# Reshaping a minibinder against a Planctomycetaceae carrier domain

The binder covers a largely helical surface of a carrier domain-containing protein from Planctomycetaceae. Leucine and methionine side chains form a nonpolar patch there, bordered by serines, glutamines and acidic residues.

Target sequence: MPAPEAIEEAVRQSIAQVKADESLQPGLTDDFETYDIDSLDRMSIMLQVEQKLGISLENEDPNKLNTIQKYIDHITGM

Starting design, a 74-residue minibinder: SRSFAEILEEARKKPGPVEVEVEHNGKTYVAELDRSTLLLRLYDAETGERITSSDVPLLMAFRDALAEKIAEEQ

Co-folded model of the target and the binder:
């Protein structure tokens, strides 16, 4: 089970890579919608997080995991 | 049984993007997955125009089709 810090880091790395913008740093509870991270972006983010952490999010709606905190909560509750 | 993470990791070992075609609501789309970055790109199959979508059923269909194609490469 990855630690919350490792989950946060994986999500942040994925956001930066998908948006090609290392300066894009949402707060833990900031809705991705306000950062121009659309549904297709969120699917790519989800794929990268799965690869980075070695977990499966296959059946998850990318729009439900729309904050960093939601990724942390979901993965730690798995 | 292989986890999705294992499938994605194996995909990164091969050159070139993974491409799939999906028909959704009478329209045909192409999804392209960059194997090294895992970035998704979506295209209108008739025009070749790069597009995006908020249609969750469509996005999930692309993910399923991509996973199946990658698994077949094994």
């Amino acid at each position: 089970m990855p630690a919350p810090e490792a989950i946060e880091e994986a999500v942040r790395q994925s956001i930066a890579q998908v948006k090609a913008d290392e300066s894009l740093q949402p707060g833990l509870t900031d809705d991705f919608e306000t950062y121009d991270i659309d549904s297709l972006d969120r699917m790519s983010i989800m794929l990268q997080v799965e690869q980075k952490l070695g977990i499966s999010l296959e059946n998850e709606d990318p729009n439900k995991l729309n904050t960093i905190q939601k990724y942390i909560d979901h993965i730690t509750g798995m | 049984s292989r986890s999705f993470a294992e499938i994605l990791e194996e995909a990164r070992k091969k050159p070139g993007p993974v491409e799939v075609e999906v028909e959704h609501n009478g329209k045909t789309y192409v999804a392209e997955l960059d194997r090294s970055t895992l970035l998704l790109r979506l295209y209108d199959a008739e025009t070749g125009e790069r597009i995006t979508s908020s249609d969750v059923p469509l996005l999930m269909a692309f993910r399923d089709a991509l996973a199946e194609k990658i698994a077949e490469e094994q």

The binder's first helix lies against target Leu47, Glu50, Gln51 and Gly54. Its third strand makes backbone hydrogen bonds to target Ser44 and Gln48, and its second helix reaches the acidic loop around target Glu58. Throughout, target residues are labelled as such, and all others belong to the binder.

Every structure and binding outcome here comes from computation rather than experiment. Each variant is compared with the parent sequence, the best design so far.

## R12M

What happens when methionine replaces Arg12 in the first helix?

Prediction: The variant outperforms the starting design in silico and becomes the parent sequence. Both side chains rest against target Gln51. Methionine may suit this neutral partner because it offers flexible packing without a charge to desolvate.

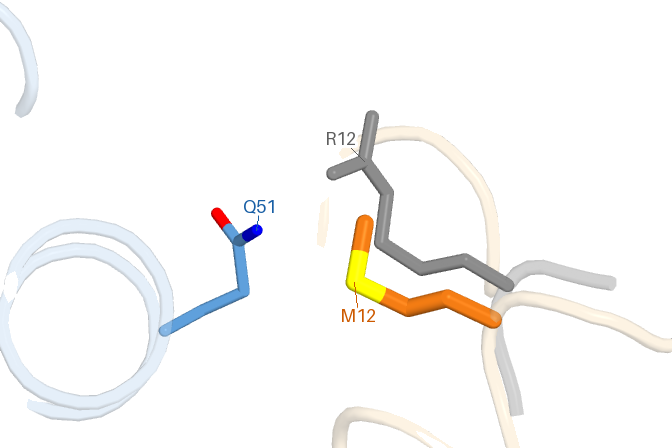
R12M beside target Gln51, with the old side chain gray, the new one orange and the target blue. In every panel, a dashed line is a polar contact in that particular model; the description keeps to bonds found in a majority of the models.

## M12R+M60R

How does the binder fare with arginine at positions 12 and 60?

Prediction: The pair is expected to reduce affinity and is dropped. In the second helix, Arg60 keeps methionine's contact with target Asn59 and adds hydrogen bonds to the backbone of target Glu58 and Glu60. However, M12R undoes the previous gain, so Arg60 cannot be judged separately.

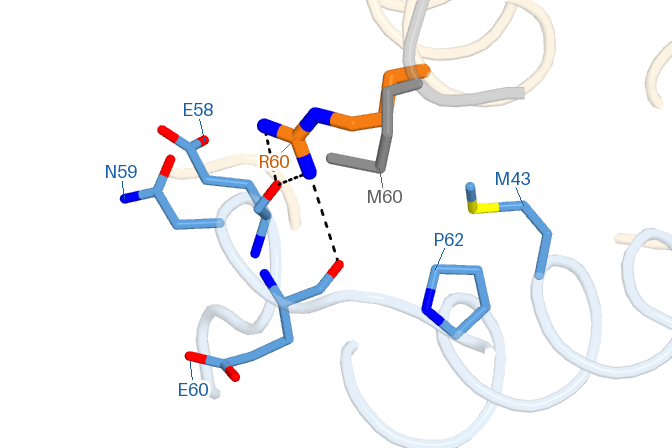
M60R with target Met43, Glu58, Asn59, Glu60 and Pro62.

## L39K+F62I

What follows from lysine in the third strand and isoleucine in the second helix?

Prediction: The predicted effect is positive, and both changes are kept. Leu39 leans on target Val18, whereas Lys39 hydrogen-bonds to that residue's backbone. Position 62 has no lasting target contact either way. The new bond is a plausible contributor, though neither change is isolated.

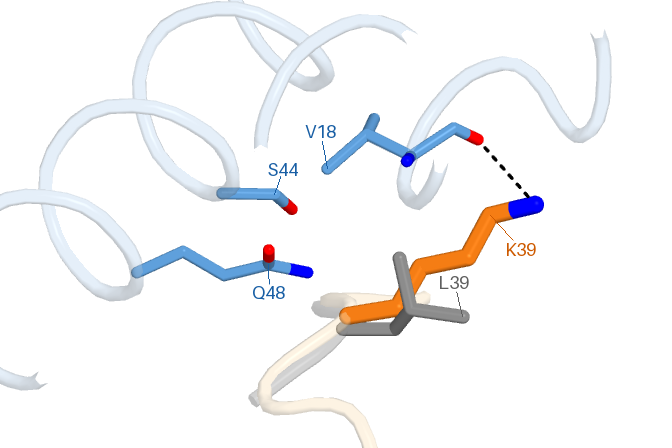
L39K with target Val18, Ser44 and Gln48.

## A5S

Does a hydroxyl on Ala5 in the first helix matter?

Prediction: Expected affinity stays about level, so alanine remains. Both small side chains sit against target Gly54, and serine adds no new partner.

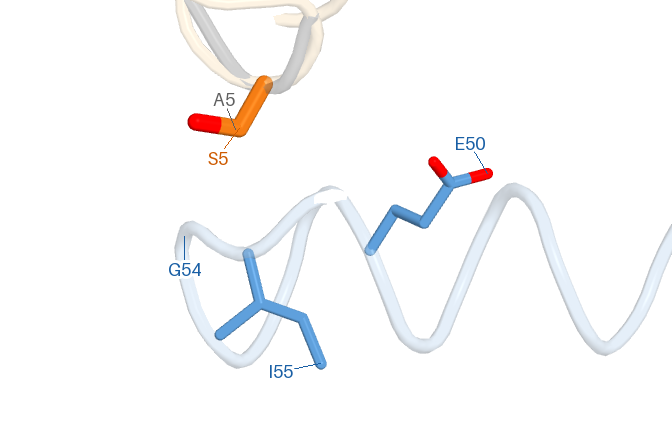
A5S with target Glu50, Gly54 and Ile55.

## L38R+M60I

What if strand residue Leu38 becomes arginine and Met60 becomes isoleucine?

Prediction: This variant is predicted to impair binding severely and is discarded. Arg38 keeps leucine's contacts with target Gln48 and Gln51 and adds target Leu47. Ile60 gives up target Asn59 and Glu60 and only grazes target Met43. Ala5 and Met12 lose their packing, and Arg63 loses its salt bridge to target Glu50. A charge beside the nonpolar patch, a branched residue in the helix, or both may unsettle the fit.

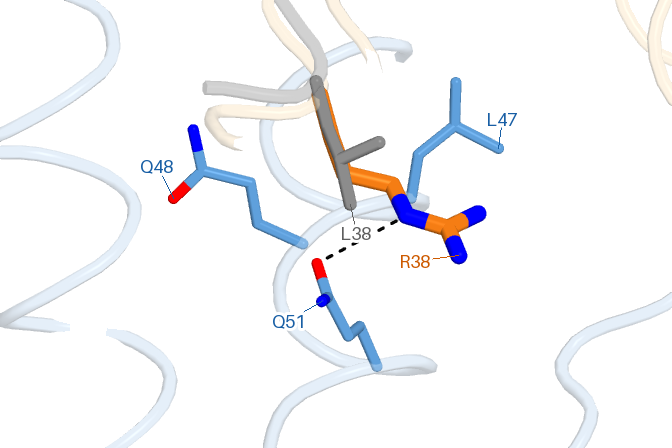
L38R with target Leu47, Gln48 and Gln51.

## K39N+S53T

How do asparagine at strand position 39 and threonine at loop position 53 compare?

Prediction: Together they are expected to enhance affinity, and both carry forward. Asn39 trades lysine's hydrogen bond for packing against target Val18 and a hydrogen bond to target Gln48. Thr37 gains target Gln17, and Leu59 gains target Met43. Thr53, like serine, only brushes target Ser39 and Leu40, so the benefit may arise along the strand, but the changes are not separated.

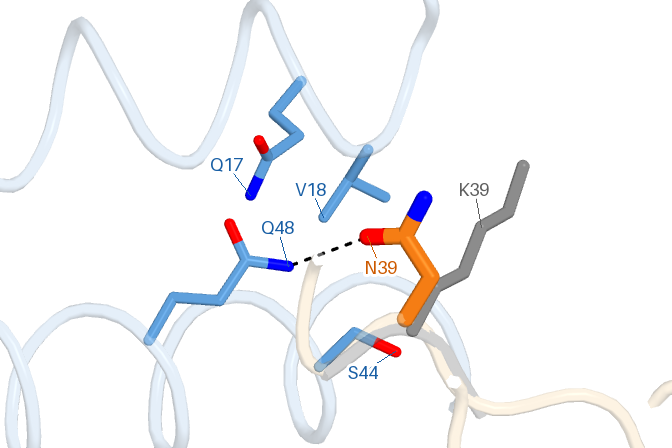
K39N with target Gln17, Val18, Ser44 and Gln48.

## T37M+L38F

What do larger side chains do where a loop enters the third strand?

Prediction: The variant underperforms in silico by a wide margin, and the parent sequence stands. Met37 loses threonine's backbone hydrogen bond to target Gln17, and Asn39 slips off target Val18. Phe38 keeps leucine's partners and adds target Leu47. The extra bulk may displace the strand, though these modest shifts do not fully explain the large drop.

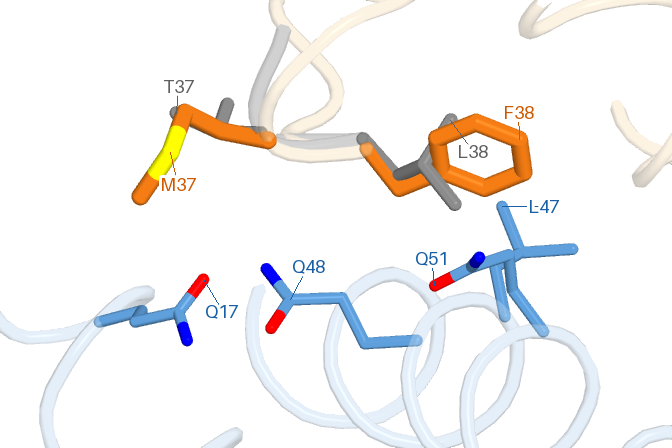
T37M+L38F with target Gln17, Leu47, Gln48 and Gln51.

## N39K+L40I

What if lysine returns to position 39, now beside isoleucine?

Prediction: The combination is predicted to improve binding and joins the parent sequence. Lys39 exchanges asparagine's contacts for a salt bridge with target Asp41. Ile40 retains packing against target Met43 and a backbone hydrogen bond to target Ser44, but leaves target Leu40 and Leu47. Leu38 gains target Leu47 and its own backbone bond to target Ser44 while releasing target Gln51, and Thr37 loses target Gln17.

Isoleucine favors strand conformations and might help aim lysine at a partner it lacked earlier. That is an inference, since the changes arrive together.

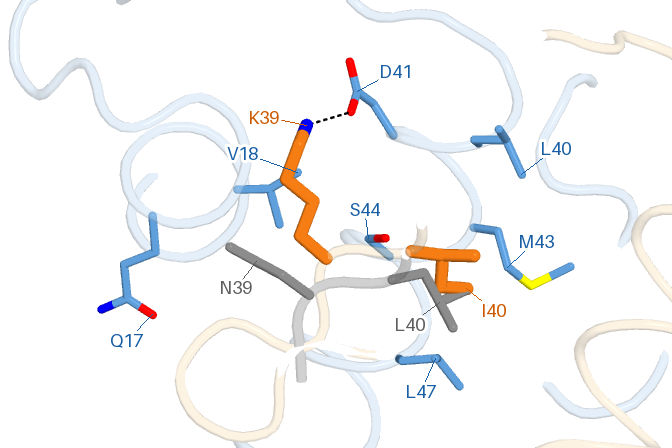
N39K+L40I with target residues including Asp41, Met43, Ser44 and Leu47.

## E9L+L42R

What comes of removing a charge from the first helix and adding one to the third strand?

Prediction: The predicted effect is strongly negative, and neither change is kept. In the parent sequence, Glu9 lightly touches target Gln51, and Leu42 skims target Leu40. The variant cannot be placed reliably on the target, so there are no new contacts to explain the loss.

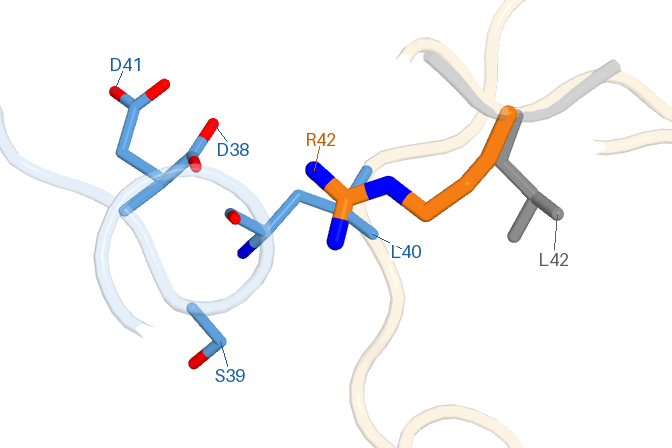
L42R, overlaid on the parent sequence's pose, with target Asp38, Ser39, Leu40 and Asp41.

## A5L

How does leucine compare with alanine at position 5?

Prediction: Leucine is expected to reduce affinity, so Ala5 stays. Leu5 keeps target Gly54 and reaches target Glu50, which neighboring Phe4 then loses. Since serine is tolerated, this position probably suits small side chains.

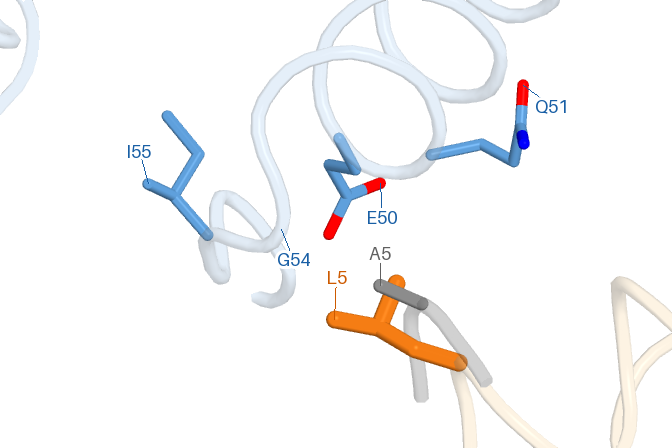
A5L with target Glu50, Gln51, Gly54 and Ile55.

## S54D+P57E

What do acidic residues contribute in the second helix and the loop before it?

Prediction: The variant roughly matches the parent sequence in silico and is not adopted. Ser54 has only glancing contact with target Ser39 and Asn63, whereas Asp54 hydrogen-bonds to target Ser39. Neither Pro57 nor Glu57 engages the target consistently.

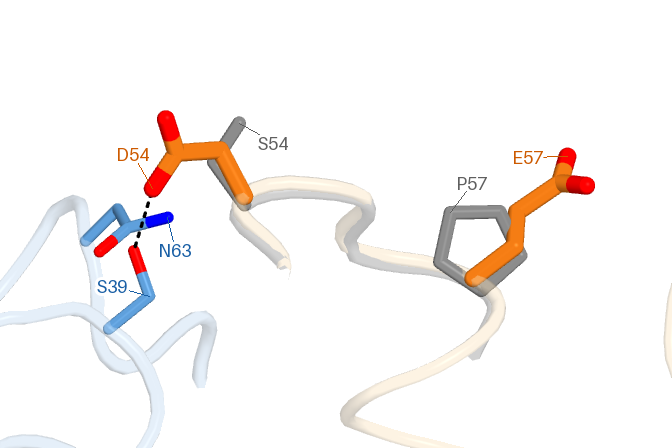
S54D+P57E with target Ser39 and Asn63.

## I51V+M60F

What about a smaller loop residue paired with an aromatic ring at position 60?

Prediction: The predicted effect is neutral, and the parent sequence is retained. Position 51 only grazes target Leu40 in either form. Met60 by now makes faint contacts, while Phe60 settles against target Asn59 and Glu60. Thr52 also gains a hydrogen bond to target Asp38, without net benefit.

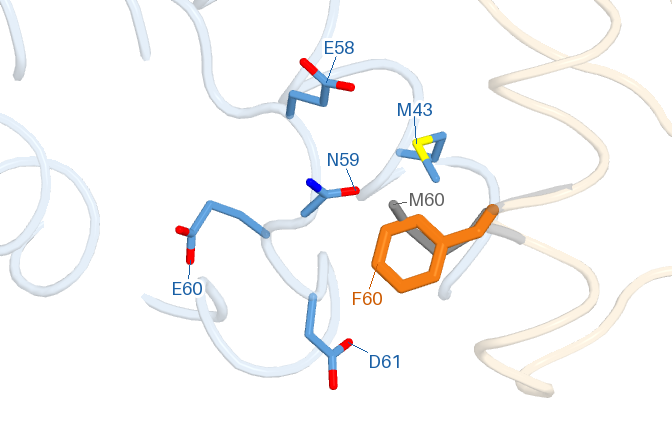
M60F with target Met43 and Glu58 through Asp61.

## S54D

What does Asp54 do alone?

Prediction: Modelled binding is essentially unchanged, so Ser54 stays. The hydrogen bond to target Ser39 forms again, perhaps only repaying the cost of taking water from a carboxylate.

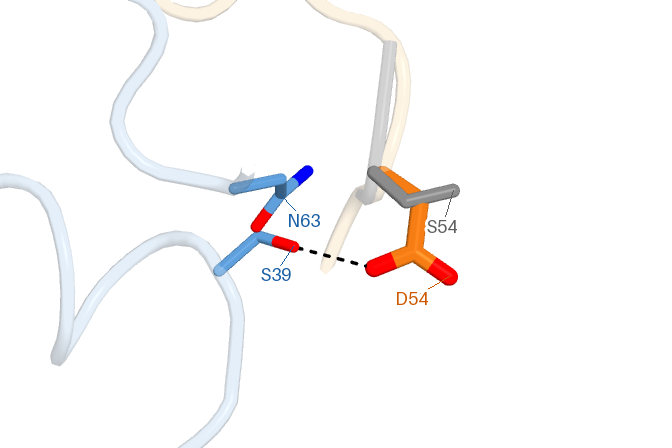
S54D with target Ser39 and Asn63.

## M60F+K69R

How does Phe60 fare with arginine farther along the second helix?

Prediction: This pair performs about like the parent sequence in silico and is set aside. Phe60 again meets target Asn59 and Glu60, and Thr53 closes on target Leu40. Position 69 has no regular target partner.

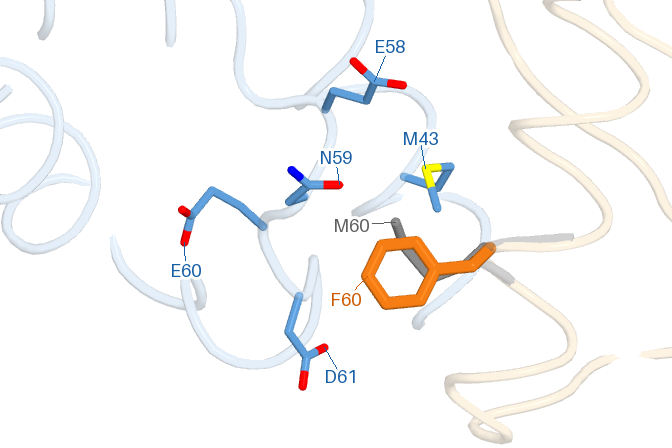
M60F in the paired variant, with target Met43 and Glu58 through Asp61.

## M60F

What is the effect of Phe60 by itself?

Prediction: Affinity is expected to stay about the same, and Met60 remains. The same contacts recur, suggesting that an aromatic ring gains little against this polar, acidic loop.

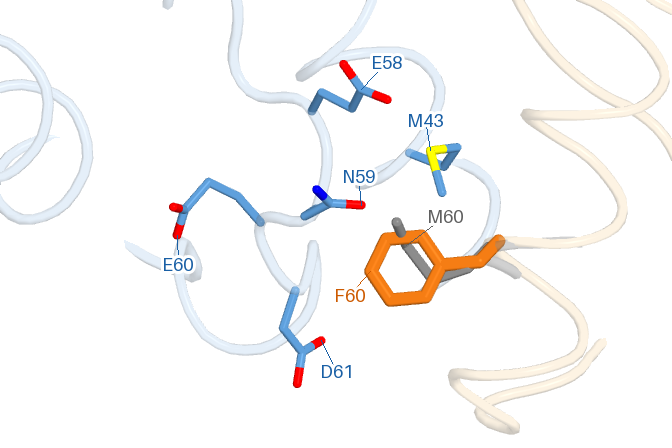
M60F alone, with target Met43 and Glu58 through Asp61.

## K69R

And Arg69 by itself?

Prediction: No appreciable change in binding is predicted, so Lys69 stays. Both residues are positive, and neither holds a contact with the target.

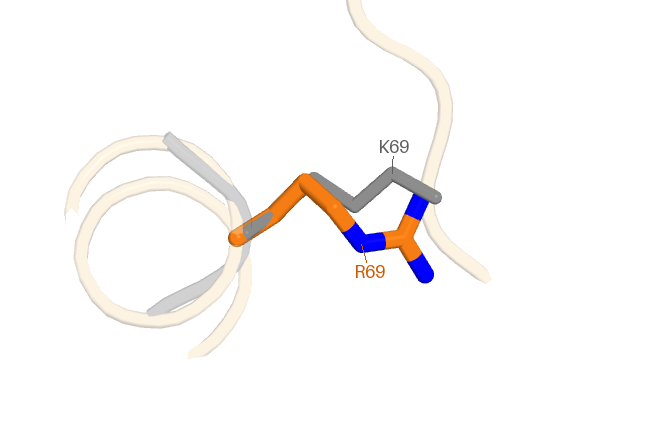
K69R, with no target residue near enough to draw.

## R2P

Does proline in the amino-terminal loop make a difference?

Prediction: The computed outcome is about even, and Arg2 is retained. Neither side chain has a persistent target contact, which probably explains the indifference.

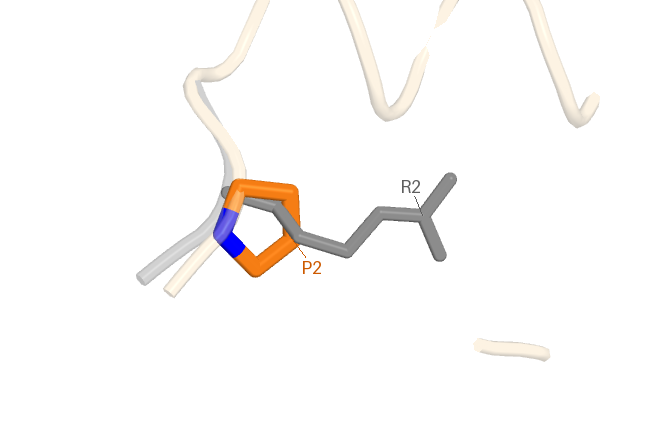
R2P, with no target residue within drawing range.

## What this target wants from a binder

The best design carries R12M+L39K+L40I+S53T+F62I. It far outperforms the starting design in silico, and its interface is predicted with confidence.

Final sequence: SRSFAEILEEAMKKPGPVEVEVEHNGKTYVAELDRSTLKIRLYDAETGERITTSDVPLLMAIRDALAEKIAEEQ

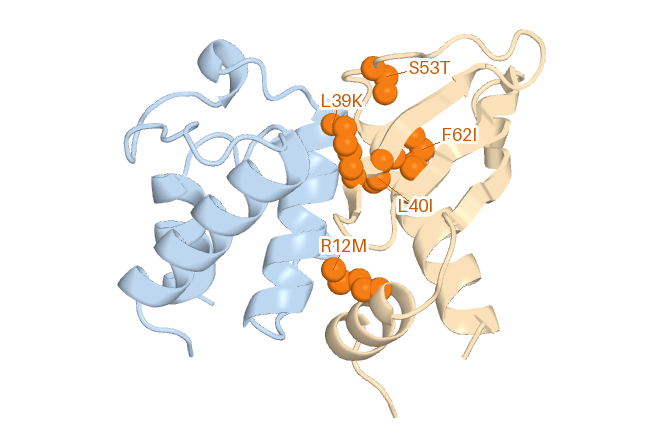
The final complex, with the target pale blue, the binder pale orange and side chains that differ from the start as orange spheres.

The predictions favor a strand and adjoining loop that offer backbone hydrogen bonds, from Thr37 to target Gln48 and from Leu38 and Ile40 to target Ser44. Aliphatic side chains at positions 38 and 40 cover target Leu47 and Met43. Between them, a polar residue is favored, with lysine pairing with target Asp41 in the best design.

In the first helix, the models favor nonpolar Phe4, Leu8 and Met12 over target Leu47 and Gln51, with a small residue at position 5 facing target Gly54. In the second, Val56 meets target Asp61, Leu59 covers target Ser39 and Leu40, and Arg63 pairs with target Glu50. Positions 4, 8, 56, 59 and 63 are never varied, so their roles rest on modelled contacts alone.

The predictions disfavor leucine at position 5 and the pair M12R+M60R, and they strongly disfavor L38R+M60I, T37M+L38F and E9L+L42R, although no single change within a pair can be blamed. Extra contacts at the polar rim, as Asp54 and Phe60 provide, bring no expected gain in affinity.